# Reading a GINS Surface Through a Two-Helix Binder

The surface to picture is a mostly nonpolar patch on the target, a DNA replication complex GINS family protein from Candidatus Aenigmatarchaeota archaeon. A strand and the loops beside it form the middle, and helical residues, including two lysines, form one side. A 64-residue minibinder covers the patch with two helices. No binding experiment stands behind this handout: the structures and the outcomes alike are computed.

Target sequence: MLTFEMIRKFAHEEKTSSKLVELPKDFFKEVKDYLERKSQVERSKEDLWELESARMVLNDLLEMREKKILIAAFYYVKSGVKPENLIGAEKEFFKKVVESIKELREKRKEEMSDEKKNLTTVAFLESLPAFVGTDMKTYGPFNKGDIATLPEDVAELLLKKGVVRVVNG

Starting binder sequence: SLSPAERRRREYAIERYFPLSPRMMELQRMAADPGIGSEERRRVEAEMRQILAQLKAIAAYLAQ

In silico complex, binder last:
Amino acid sequence: MLTFEMIRKFAHEEKTSSKLVELPKDFFKEVKDYLERKSQVERSKEDLWELESARMVLNDLLEMREKKILIAAFYYVKSGVKPENLIGAEKEFFKKVVESIKELREKRKEEMSDEKKNLTTVAFLESLPAFVGTDMKTYGPFNKGDIATLPEDVAELLLKKGVVRVVNG
Amino acid sequence: SLSPAERRRREYAIERYFPLSPRMMELQRMAADPGIGSEERRRVEAEMRQILAQLKAIAAYLAQ
Repeated sequence: MLTFEMIRKFAHEEKTSSKLVELPKDFFKEVKDYLERKSQVERSKEDLWELESARMVLNDLLEMREKKILIAAFYYVKSGVKPENLIGAEKEFFKKVVESIKELREKRKEEMSDEKKNLTTVAFLESLPAFVGTDMKTYGPFNKGDIATLPEDVAELLLKKGVVRVVNG
Repeated sequence: SLSPAERRRREYAIERYFPLSPRMMELQRMAADPGIGSEERRRVEAEMRQILAQLKAIAAYLAQ
């Protein structure tokens, strides 16, 4: 059963560590149960102050963990070091941040490139399985009769392969 | 129009391009896995760079 003293202990441990601290795997459920128990009793001024203090300490704990997850995602992209002790929704958040950093880095490479990309609209004369362009993006799969707007170098490749024709508009 | 030898060279280049895609897509999936170790990630990324260089060289040749 989670207590206010335990919440303070977790927050203190999180504050004094540079890495994510291990929390119980059911931590968020235990927090829900704690808050429900404290909100359902007839309250003295002391009980109201404990509940407000617990909300503040929990917010501080979770914010400290959010900051560490952001930093862990950065170092995961940079050097492949995997963080430990992610729990619940934090796992999905970490994955999304990693994806976002990679997307930003790709976008900046494109913006710093001297090459301009032009688009060409083509119609597929036959089916083509998925393939990778020179931009490392996956195109397709496509079916016969599909119409797609593709980067010029991809369209040129497909034209030379004989699987598309150029269409206007 | 293209000479027979030039046409054959272009066909060969196209034939080399598309078979590289399945491997590149697999490497991209491996690189996206947060559970991959740092040594394995380095090997995966090195192979991705090698394949990308091949794709770009073929595309540059075909653009001539």

Every target residue named below is numbered above 100, and every binder residue 64 or lower. The strand residues are F131, V132, G133, M136 and T138, with A130 and T134 in loops. The helical side includes D153, V154, L157, L158, K160 and K161. The starting binder is the first working design. Each mutant is compared with the working design of the moment and replaces it only if it is predicted to bind better.

## Helix 2 over T134 and M136

In the working design, Y17 hydrogen-bonds through its side chain to the backbone of V132 and T134 and rests against L157. L52 packs against T134 and M136, L55 only grazes V132, G133 and T134, and S38 has no steady contact. If we swap in the Y17H, S38H, L52F and L55F variant, does the binder hold onto the target any differently?

Prediction: Yes, it loses hold, by a large margin. The model no longer settles on a reliable docking, so there are no new contacts to read. One plausible reason is that the bulkier rings at 52 and 55 don't fit the space the leucines filled, but four mutations came together and the blame can't be divided.

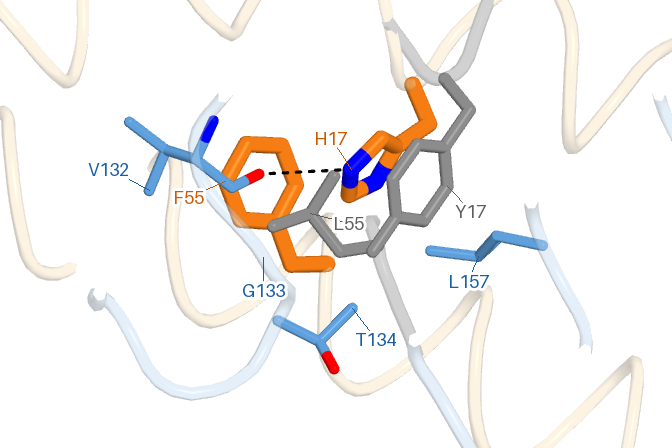
Close-up of Y17H and L55F near V132, G133, T134 and L157, with the old side chains gray, the new ones orange and the target's residues blue. Each close-up shows one of several predicted models, with close polar atoms joined by dashes; the text follows the consensus of the predictions, so the two can differ.

The next mutant pairs L52A with Q64H. L52 touches T134 and M136; Q64, at the chain's end, has no steady contact. Relative to the working design, is this variant a tighter or a looser binder of the target?

Prediction: Looser, a plain loss. A52 keeps M136 but gives up T134, and H64 still touches nothing steadily. L55 and K56 pick up M136, while M24 loses it, M25 loses V132 and K56 loses T134. The small alanine probably covers too little nonpolar surface.

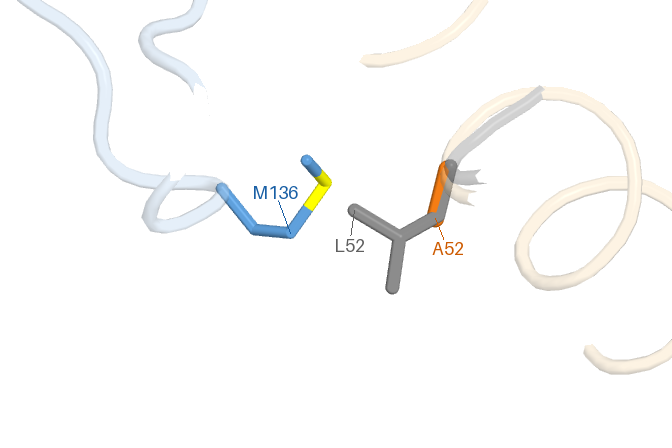
Close-up of L52A near M136, with the old binder laid onto the new pose.

Now take I14E, M24F, I36M and L52E. I14 packs against K160 and K161, M24 against V132 and M136, and L52 against T134 and M136; I36 sits in the binder's loop without steady contact. Choose one label for the set: beneficial, detrimental, or neutral.

Prediction: Detrimental, and strongly so. No trustworthy pose remains. E14 would bring a negative charge to two lysines, yet that doesn't rescue the mutant. A likely cost is E52, which puts a charge where a nonpolar side chain had been.

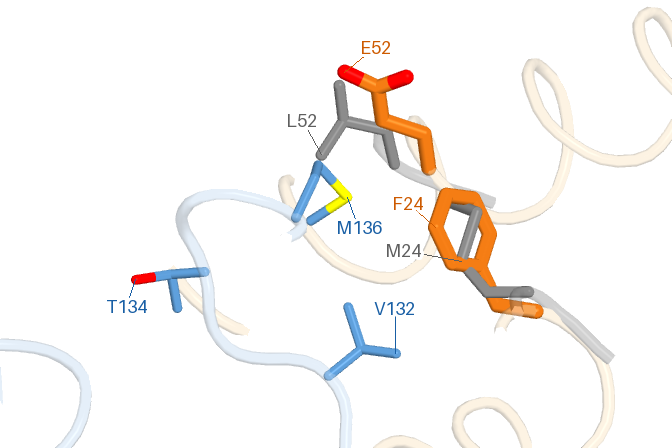
Close-up of M24F and L52E near V132, T134 and M136.

## S21 beside F131 and V132

This mutant carries R10Y, S21V, P34L and L62Y. R10 holds its positive charge close to that of K160. S21 packs against F131 and V132, and its side chain hydrogen-bonds to V132's backbone. P34 has no steady contact. L62 packs on K160, and its own backbone hydrogen-bonds there too. If the variant were made, would it lose grip on the target?

Prediction: Yes, its grip would loosen greatly. The docking can't be placed with confidence. Valine can't make serine's side-chain hydrogen bond, which may contribute, though any of the four mutations could matter.

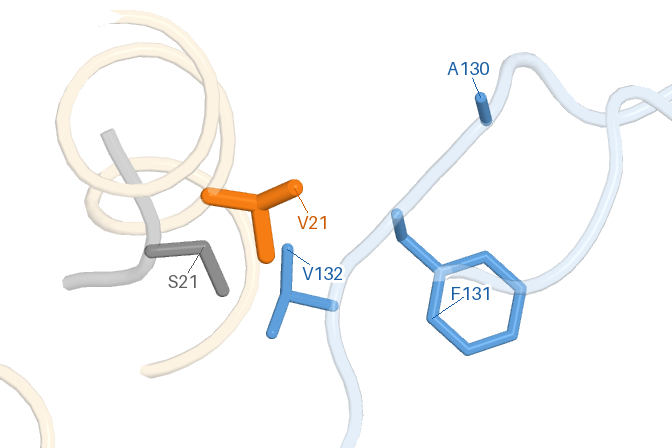
Close-up of S21V near A130, F131 and V132.

S21 changes again, in Y17H, S21K, P34K and R41M. Y17 and S21 both hydrogen-bond to the strand's backbone at V132, with Y17 also reaching T134 and L157, and S21 packing on F131 and V132. P34 and R41 have no steady contact. What's the likely effect of these mutations?

Prediction: Likely a large loss in binding. Again the binder has no dependable position on the target. Lysine at 21 is long and charged beside nonpolar F131 and V132, a probable mismatch, but Y17H changes a contact residue at the same time.

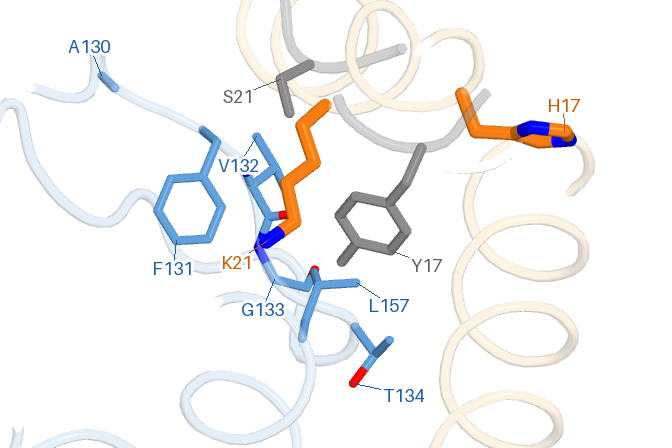
Close-up of Y17H and S21K near A130, F131, V132, G133, T134 and L157, with the variant laid onto the earlier design's pose.

## Between A130 and M136

The mutant here is M25K, Q28M, A31V and L55M. M25 packs against A130 and V132, and Q28's side chain hydrogen-bonds to M136's backbone. L55 merely grazes V132, G133 and T134, and A31 has no steady contact. Tell me whether this leaves the binder binding the target better or worse than the working design.

Prediction: Worse, by a wide margin. The modelled complex loses its definite arrangement. K25 would set a charge among nonpolar neighbors, and that is a reasonable suspect, though not an isolated one.

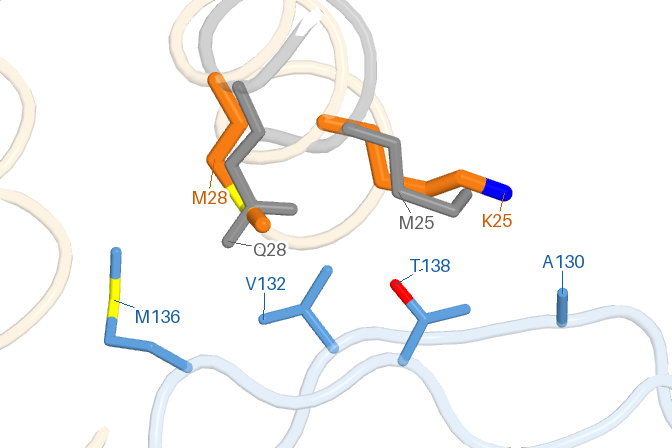
Close-up of M25K and Q28M near A130, V132, M136 and T138.

Next come Y17G, L52K, A59Y and A63Y. Y17 supplies its hydrogen bonds to V132 and T134 and its contact with L157; L52 covers T134 and M136. The two alanines touch lightly, A59 at T134 and A63 at K160. If we swap in this variant, does the binder hold onto the target any differently?

Prediction: Yes, it loses hold, and heavily. No convincing pose emerges. Glycine has no side chain to replace what tyrosine offered, a likely part of the cost. The two new tyrosines can't be judged on their own here.

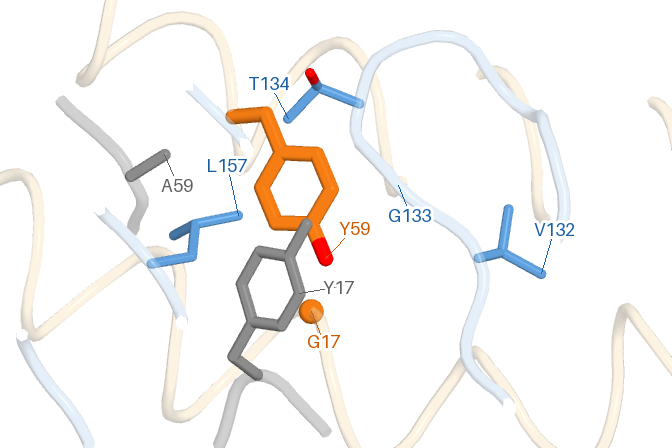
Close-up of Y17G and A59Y near V132, G133, T134 and L157.

A smaller set is Q28K with L52F. Q28 hydrogen-bonds to the backbone of M136, and L52 packs against M136 and T134. Relative to the working design, is this variant a tighter or a looser binder?

Prediction: Looser, by a large step. The placement becomes too uncertain to read. Both mutations alter contacts at M136, and the larger phenylalanine may not suit leucine's space; which one costs more is unknown.

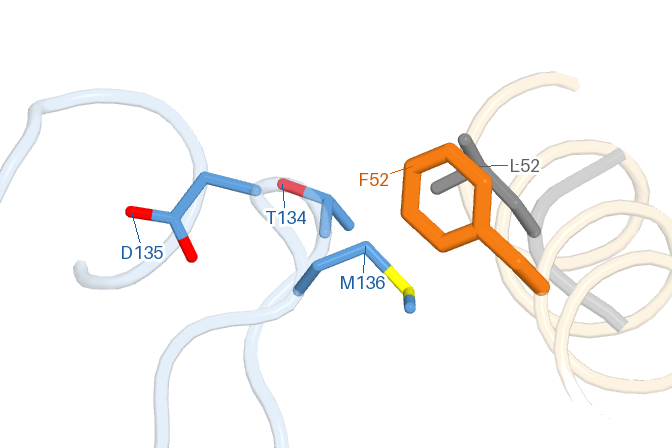
Close-up of L52F near T134, D135 and M136.

## Toward D153, L157 and K160

This mutant brings R10Q, G37S, A59M and Y61Q. R10 sits near K160 with the same charge, and A59 just grazes T134. G37, in the loop, and Y61, on helix 2, have no steady contact. Choose one label for the set: beneficial, detrimental, or neutral.

Prediction: Beneficial, a plain gain. M59 now packs against T134, D153 and L157, and Q10 rests on K160 without the like charge. S37 and Q61 still touch nothing steadily. Y17 loses its bond to T134 and S21 its packing on V132. The added nonpolar contact from methionine probably helps, but the four mutations share the credit. All four are carried forward.

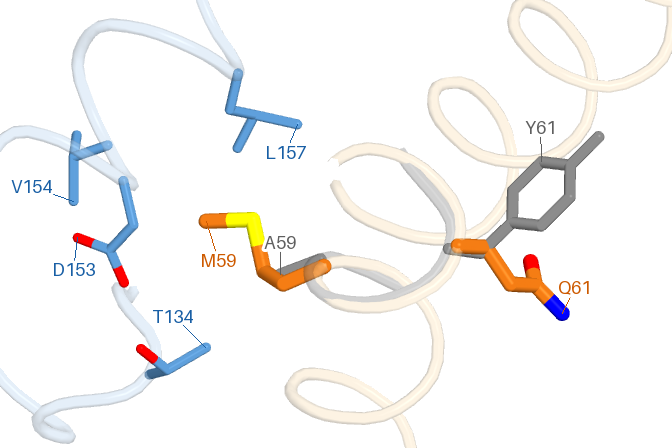
Close-up of A59M and Y61Q near T134, D153, V154 and L157.

On the new working design, the mutations are P22D and A31V, both in helix 1. P22 has no steady contact, and A31 only grazes K102. If this variant were made, would it lose grip on the target?

Prediction: No, its grip would tighten, again by a plain margin. D22 just grazes A130, and V31 has no steady contact, so the mutated residues themselves don't explain the gain. Elsewhere M25 adds F131, M59 adds V154 and L62 adds L157, while F18 gives up L158. Both mutations join the working design.

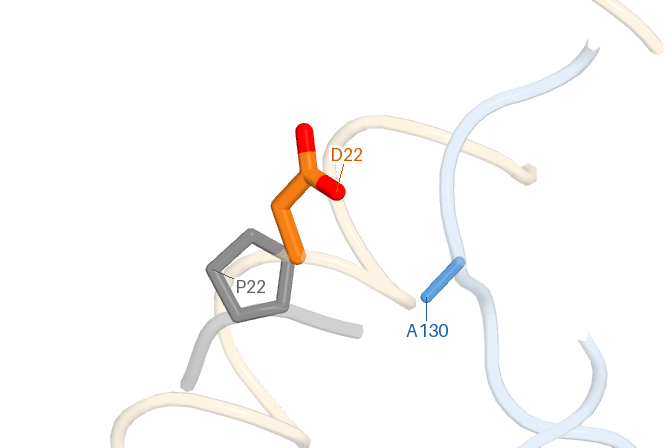
Close-up of P22D near A130.

## M25 over the A130 to V132 stretch

Now M25F is paired with M59K. M25 packs against A130, F131 and V132; M59 packs against T134, D153, V154 and L157. What's the likely effect?

Prediction: Likely a large loss in binding. The computed pose is no longer reliable. K59 would place a charge beside V154 and L157, a likely problem even with acidic D153 nearby, but M25F may share the blame.

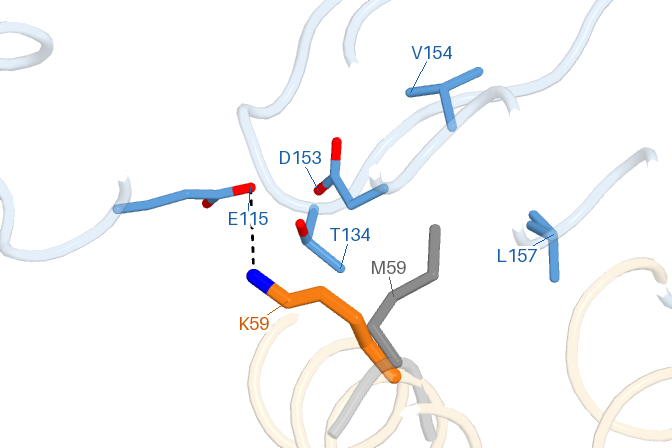
Close-up of M59K near E115, T134, D153, V154 and L157.

The same methionine changes in D22S with M25A. D22 grazes A130, and M25 spans A130, F131 and V132. Tell me whether this leaves the binder binding the target better or worse than the working design.

Prediction: Worse, a plain loss. A25 only skims V132, S22 has no steady contact, and S21 loses its packing on F131. Alanine is probably too short to cover what methionine covered, and D22S gives up little direct contact.

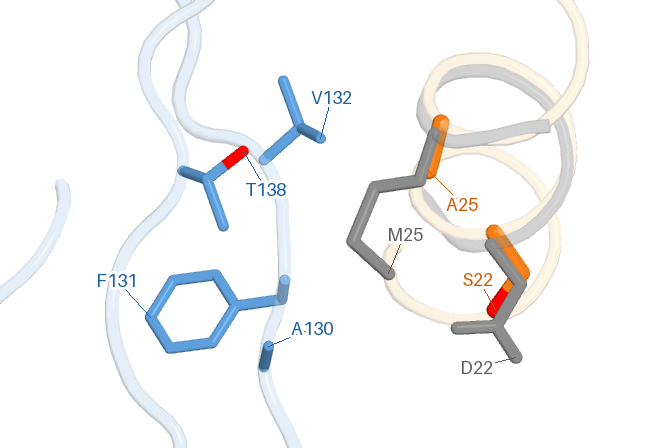
Close-up of M25A and D22S near A130, F131, V132 and T138.

## Hydrogen bonds to the strand

This mutant holds Q28N and L55Y. Q28 hydrogen-bonds to M136's backbone, while L55 grazes V132 and T134. If we swap it in, does the binder hold onto the target any differently?

Prediction: Yes, it loses hold, by a large margin. Y55 does gain a hydrogen bond to V132's backbone and packs on G133 and T134. But N28, one carbon shorter, only skims V132 and M136. K56 also loses T134, M59 loses V154 and L62 loses L157. The new tyrosine contacts probably don't repay those losses.

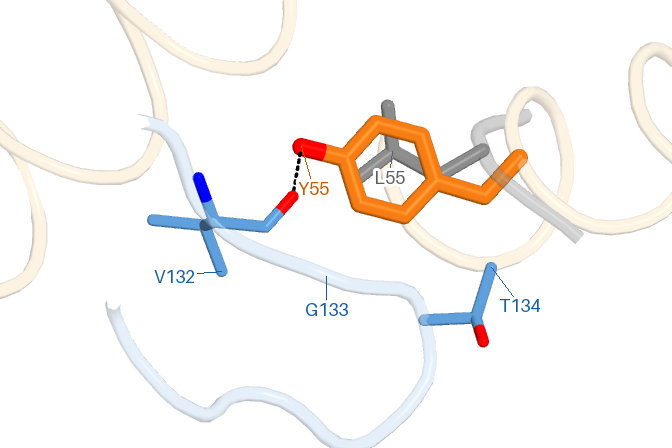
Close-up of L55Y near V132, G133 and T134.

Next are Q10R, Y17F, M24L and L52H. Q10 packs on K160. Y17 hydrogen-bonds to V132's backbone and packs on L157. M24 covers V132 and M136, and L52 covers T134 and M136. Relative to the working design, is this variant a tighter or a looser binder?

Prediction: Looser, by a large step. F17 keeps L157 but, lacking the hydroxyl, loses the hydrogen bond. R10 still packs on K160 but brings back the like charge. L24 keeps both its contacts, and H52 keeps its own and adds a bond to T134's backbone. L62 loses L157. The lost tyrosine bond is a fair suspect, not a proven one.

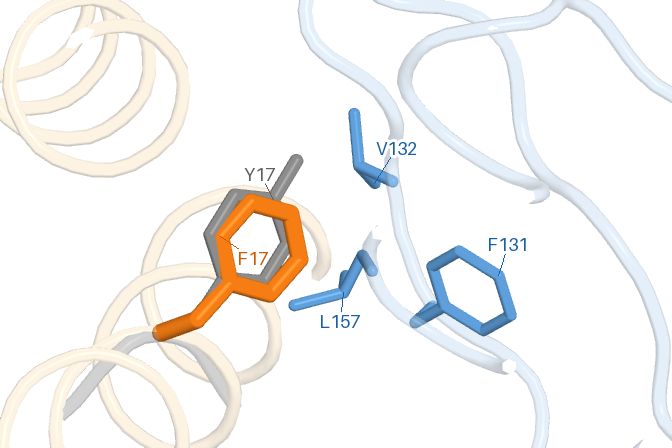
Close-up of Y17F near F131, V132 and L157, with the old binder laid onto the new pose.

## From T134 across to L157, and back to F131

The mutations here are K56Y and M59A. K56 packs on T134; M59 reaches T134, D153, V154 and L157. Choose one label: beneficial, detrimental, or neutral.

Prediction: Detrimental, a plain loss. Y56 still packs on T134, but A59 merely grazes it and no longer reaches the other three. The shorter nonpolar side chain is the likelier cause, though K56Y isn't cleared.

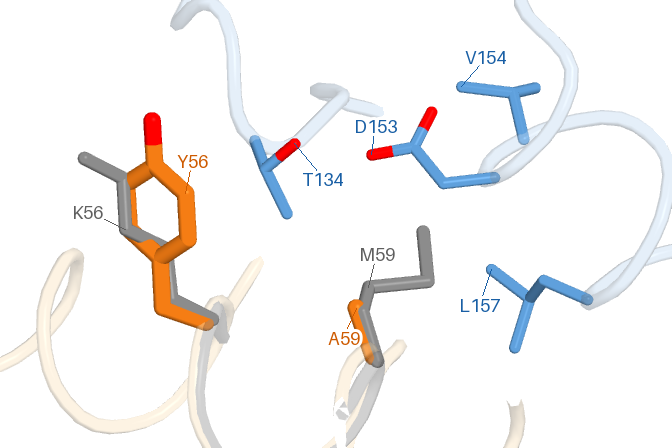
Close-up of M59A and K56Y near T134, D153, V154 and L157.

Now S21E comes with A63N. S21 packs on F131 and hydrogen-bonds to V132's backbone; A63 grazes K160. If the variant were made, would it lose grip on the target?

Prediction: Yes, its grip would loosen greatly. The model offers no dependable docking. Glutamate is larger than serine and charged beside F131, which probably suits this spot poorly.

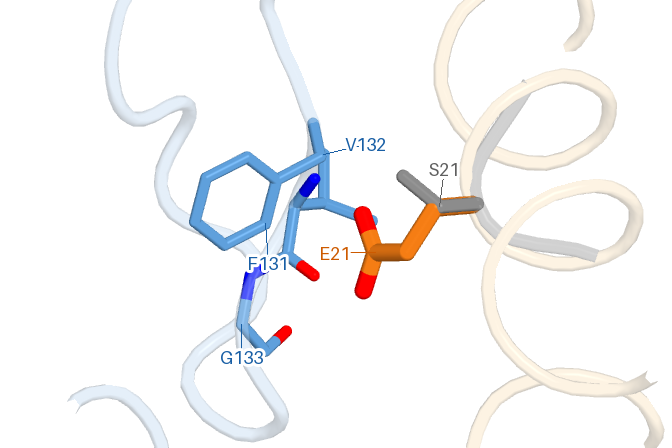
Close-up of S21E near F131, V132 and G133, with the variant laid onto the earlier design's pose.

## Helix 1 from I14 to D22

First, a mutant with E15R on helix 1 and Q50S on helix 2. Neither residue has steady contact with the target. What's the likely effect?

Prediction: Likely no real change. R15 and S50 don't touch the target steadily either, so even a reversed charge at 15 has little nearby to act on. The working design stays as it is.

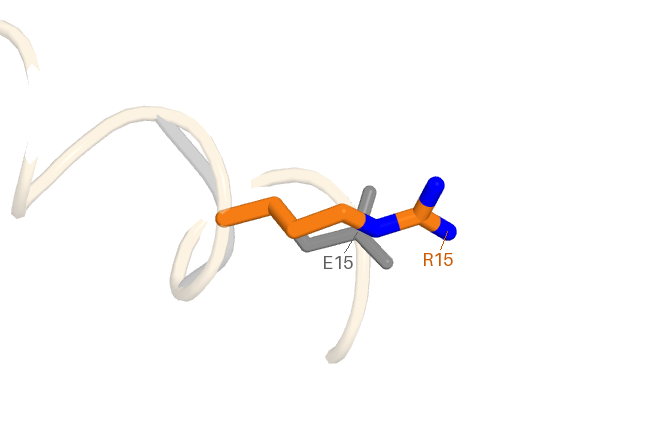
Close-up of E15R, where no target residue is close enough to be drawn.

Then there is I14T, F18L, D22R and M59N. I14 packs on L157, K160 and K161; F18 on F131, L157 and K161; M59 on T134, D153, V154 and L157. D22 only grazes A130. Tell me whether this leaves the binder binding the target better or worse than the working design.

Prediction: Worse, by a wide margin. No firm pose survives. Three contact residues become smaller or more polar at once, which probably strips away nonpolar cover, but their separate costs stay hidden.

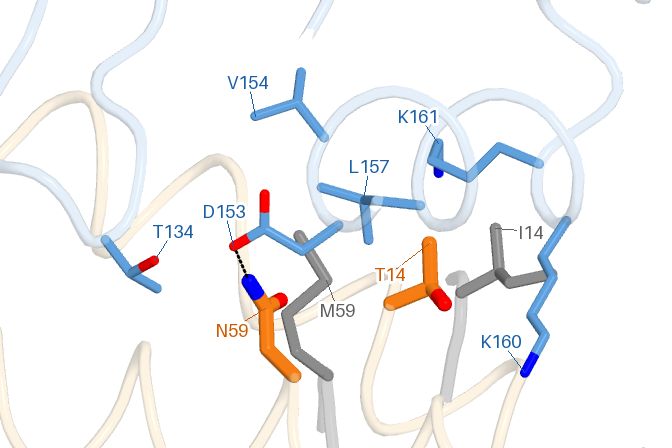
Close-up of M59N and I14T near T134, D153, V154, L157, K160 and K161.

## What this surface wants

The best design overall is the starting binder with R10Q, G37S, A59M, Y61Q, P22D and A31V. It is predicted to bind far better than the start, with a confident modelled interface.

Final binder sequence: SLSPAERRRQEYAIERYFPLSDRMMELQRMVADPGISSEERRRVEAEMRQILAQLKAIMAQLAQ

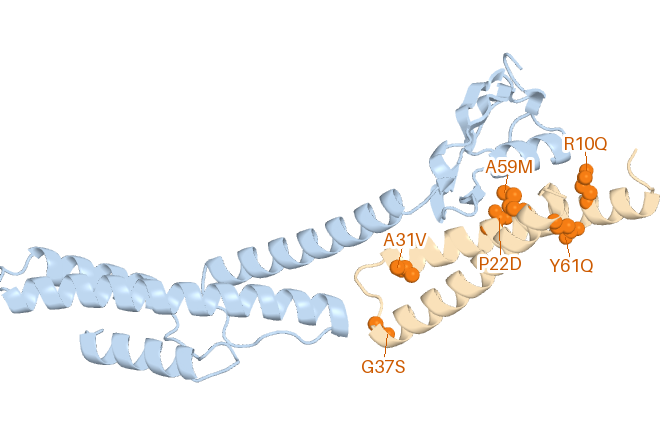
The whole final complex, with the target pale blue, the binder pale orange and the side chains that differ from the start shown as orange spheres.

The predictions favor a nonpolar core. At 52, keep leucine: every replacement tried, whether larger, smaller, charged or polar, sits in a losing mutant, and L52A came with only a contact-free partner. At 25 and 59, favor methionine, long and uncharged. Alanine loses reach at both, and lysine appears only in large losses. I14, F18, M24 and L62 also belong to this cover, though their replacements were never tested alone.

Around that core, the predictions favor side chains that hydrogen-bond to the strand's backbone: Y17 and S21 at V132, and Q28 at M136. Every substitution at these three sits in a much weaker mutant, always with other mutations. Near K160, an uncharged glutamine at 10 looks preferable to arginine, with the same doubt.

Avoid charges against F131, V132 and L157, and don't count on one new contact to repay several lost ones, as L55Y with Q28N warns. Positions 15 and 50, away from the target, appear tolerant of the changes tried.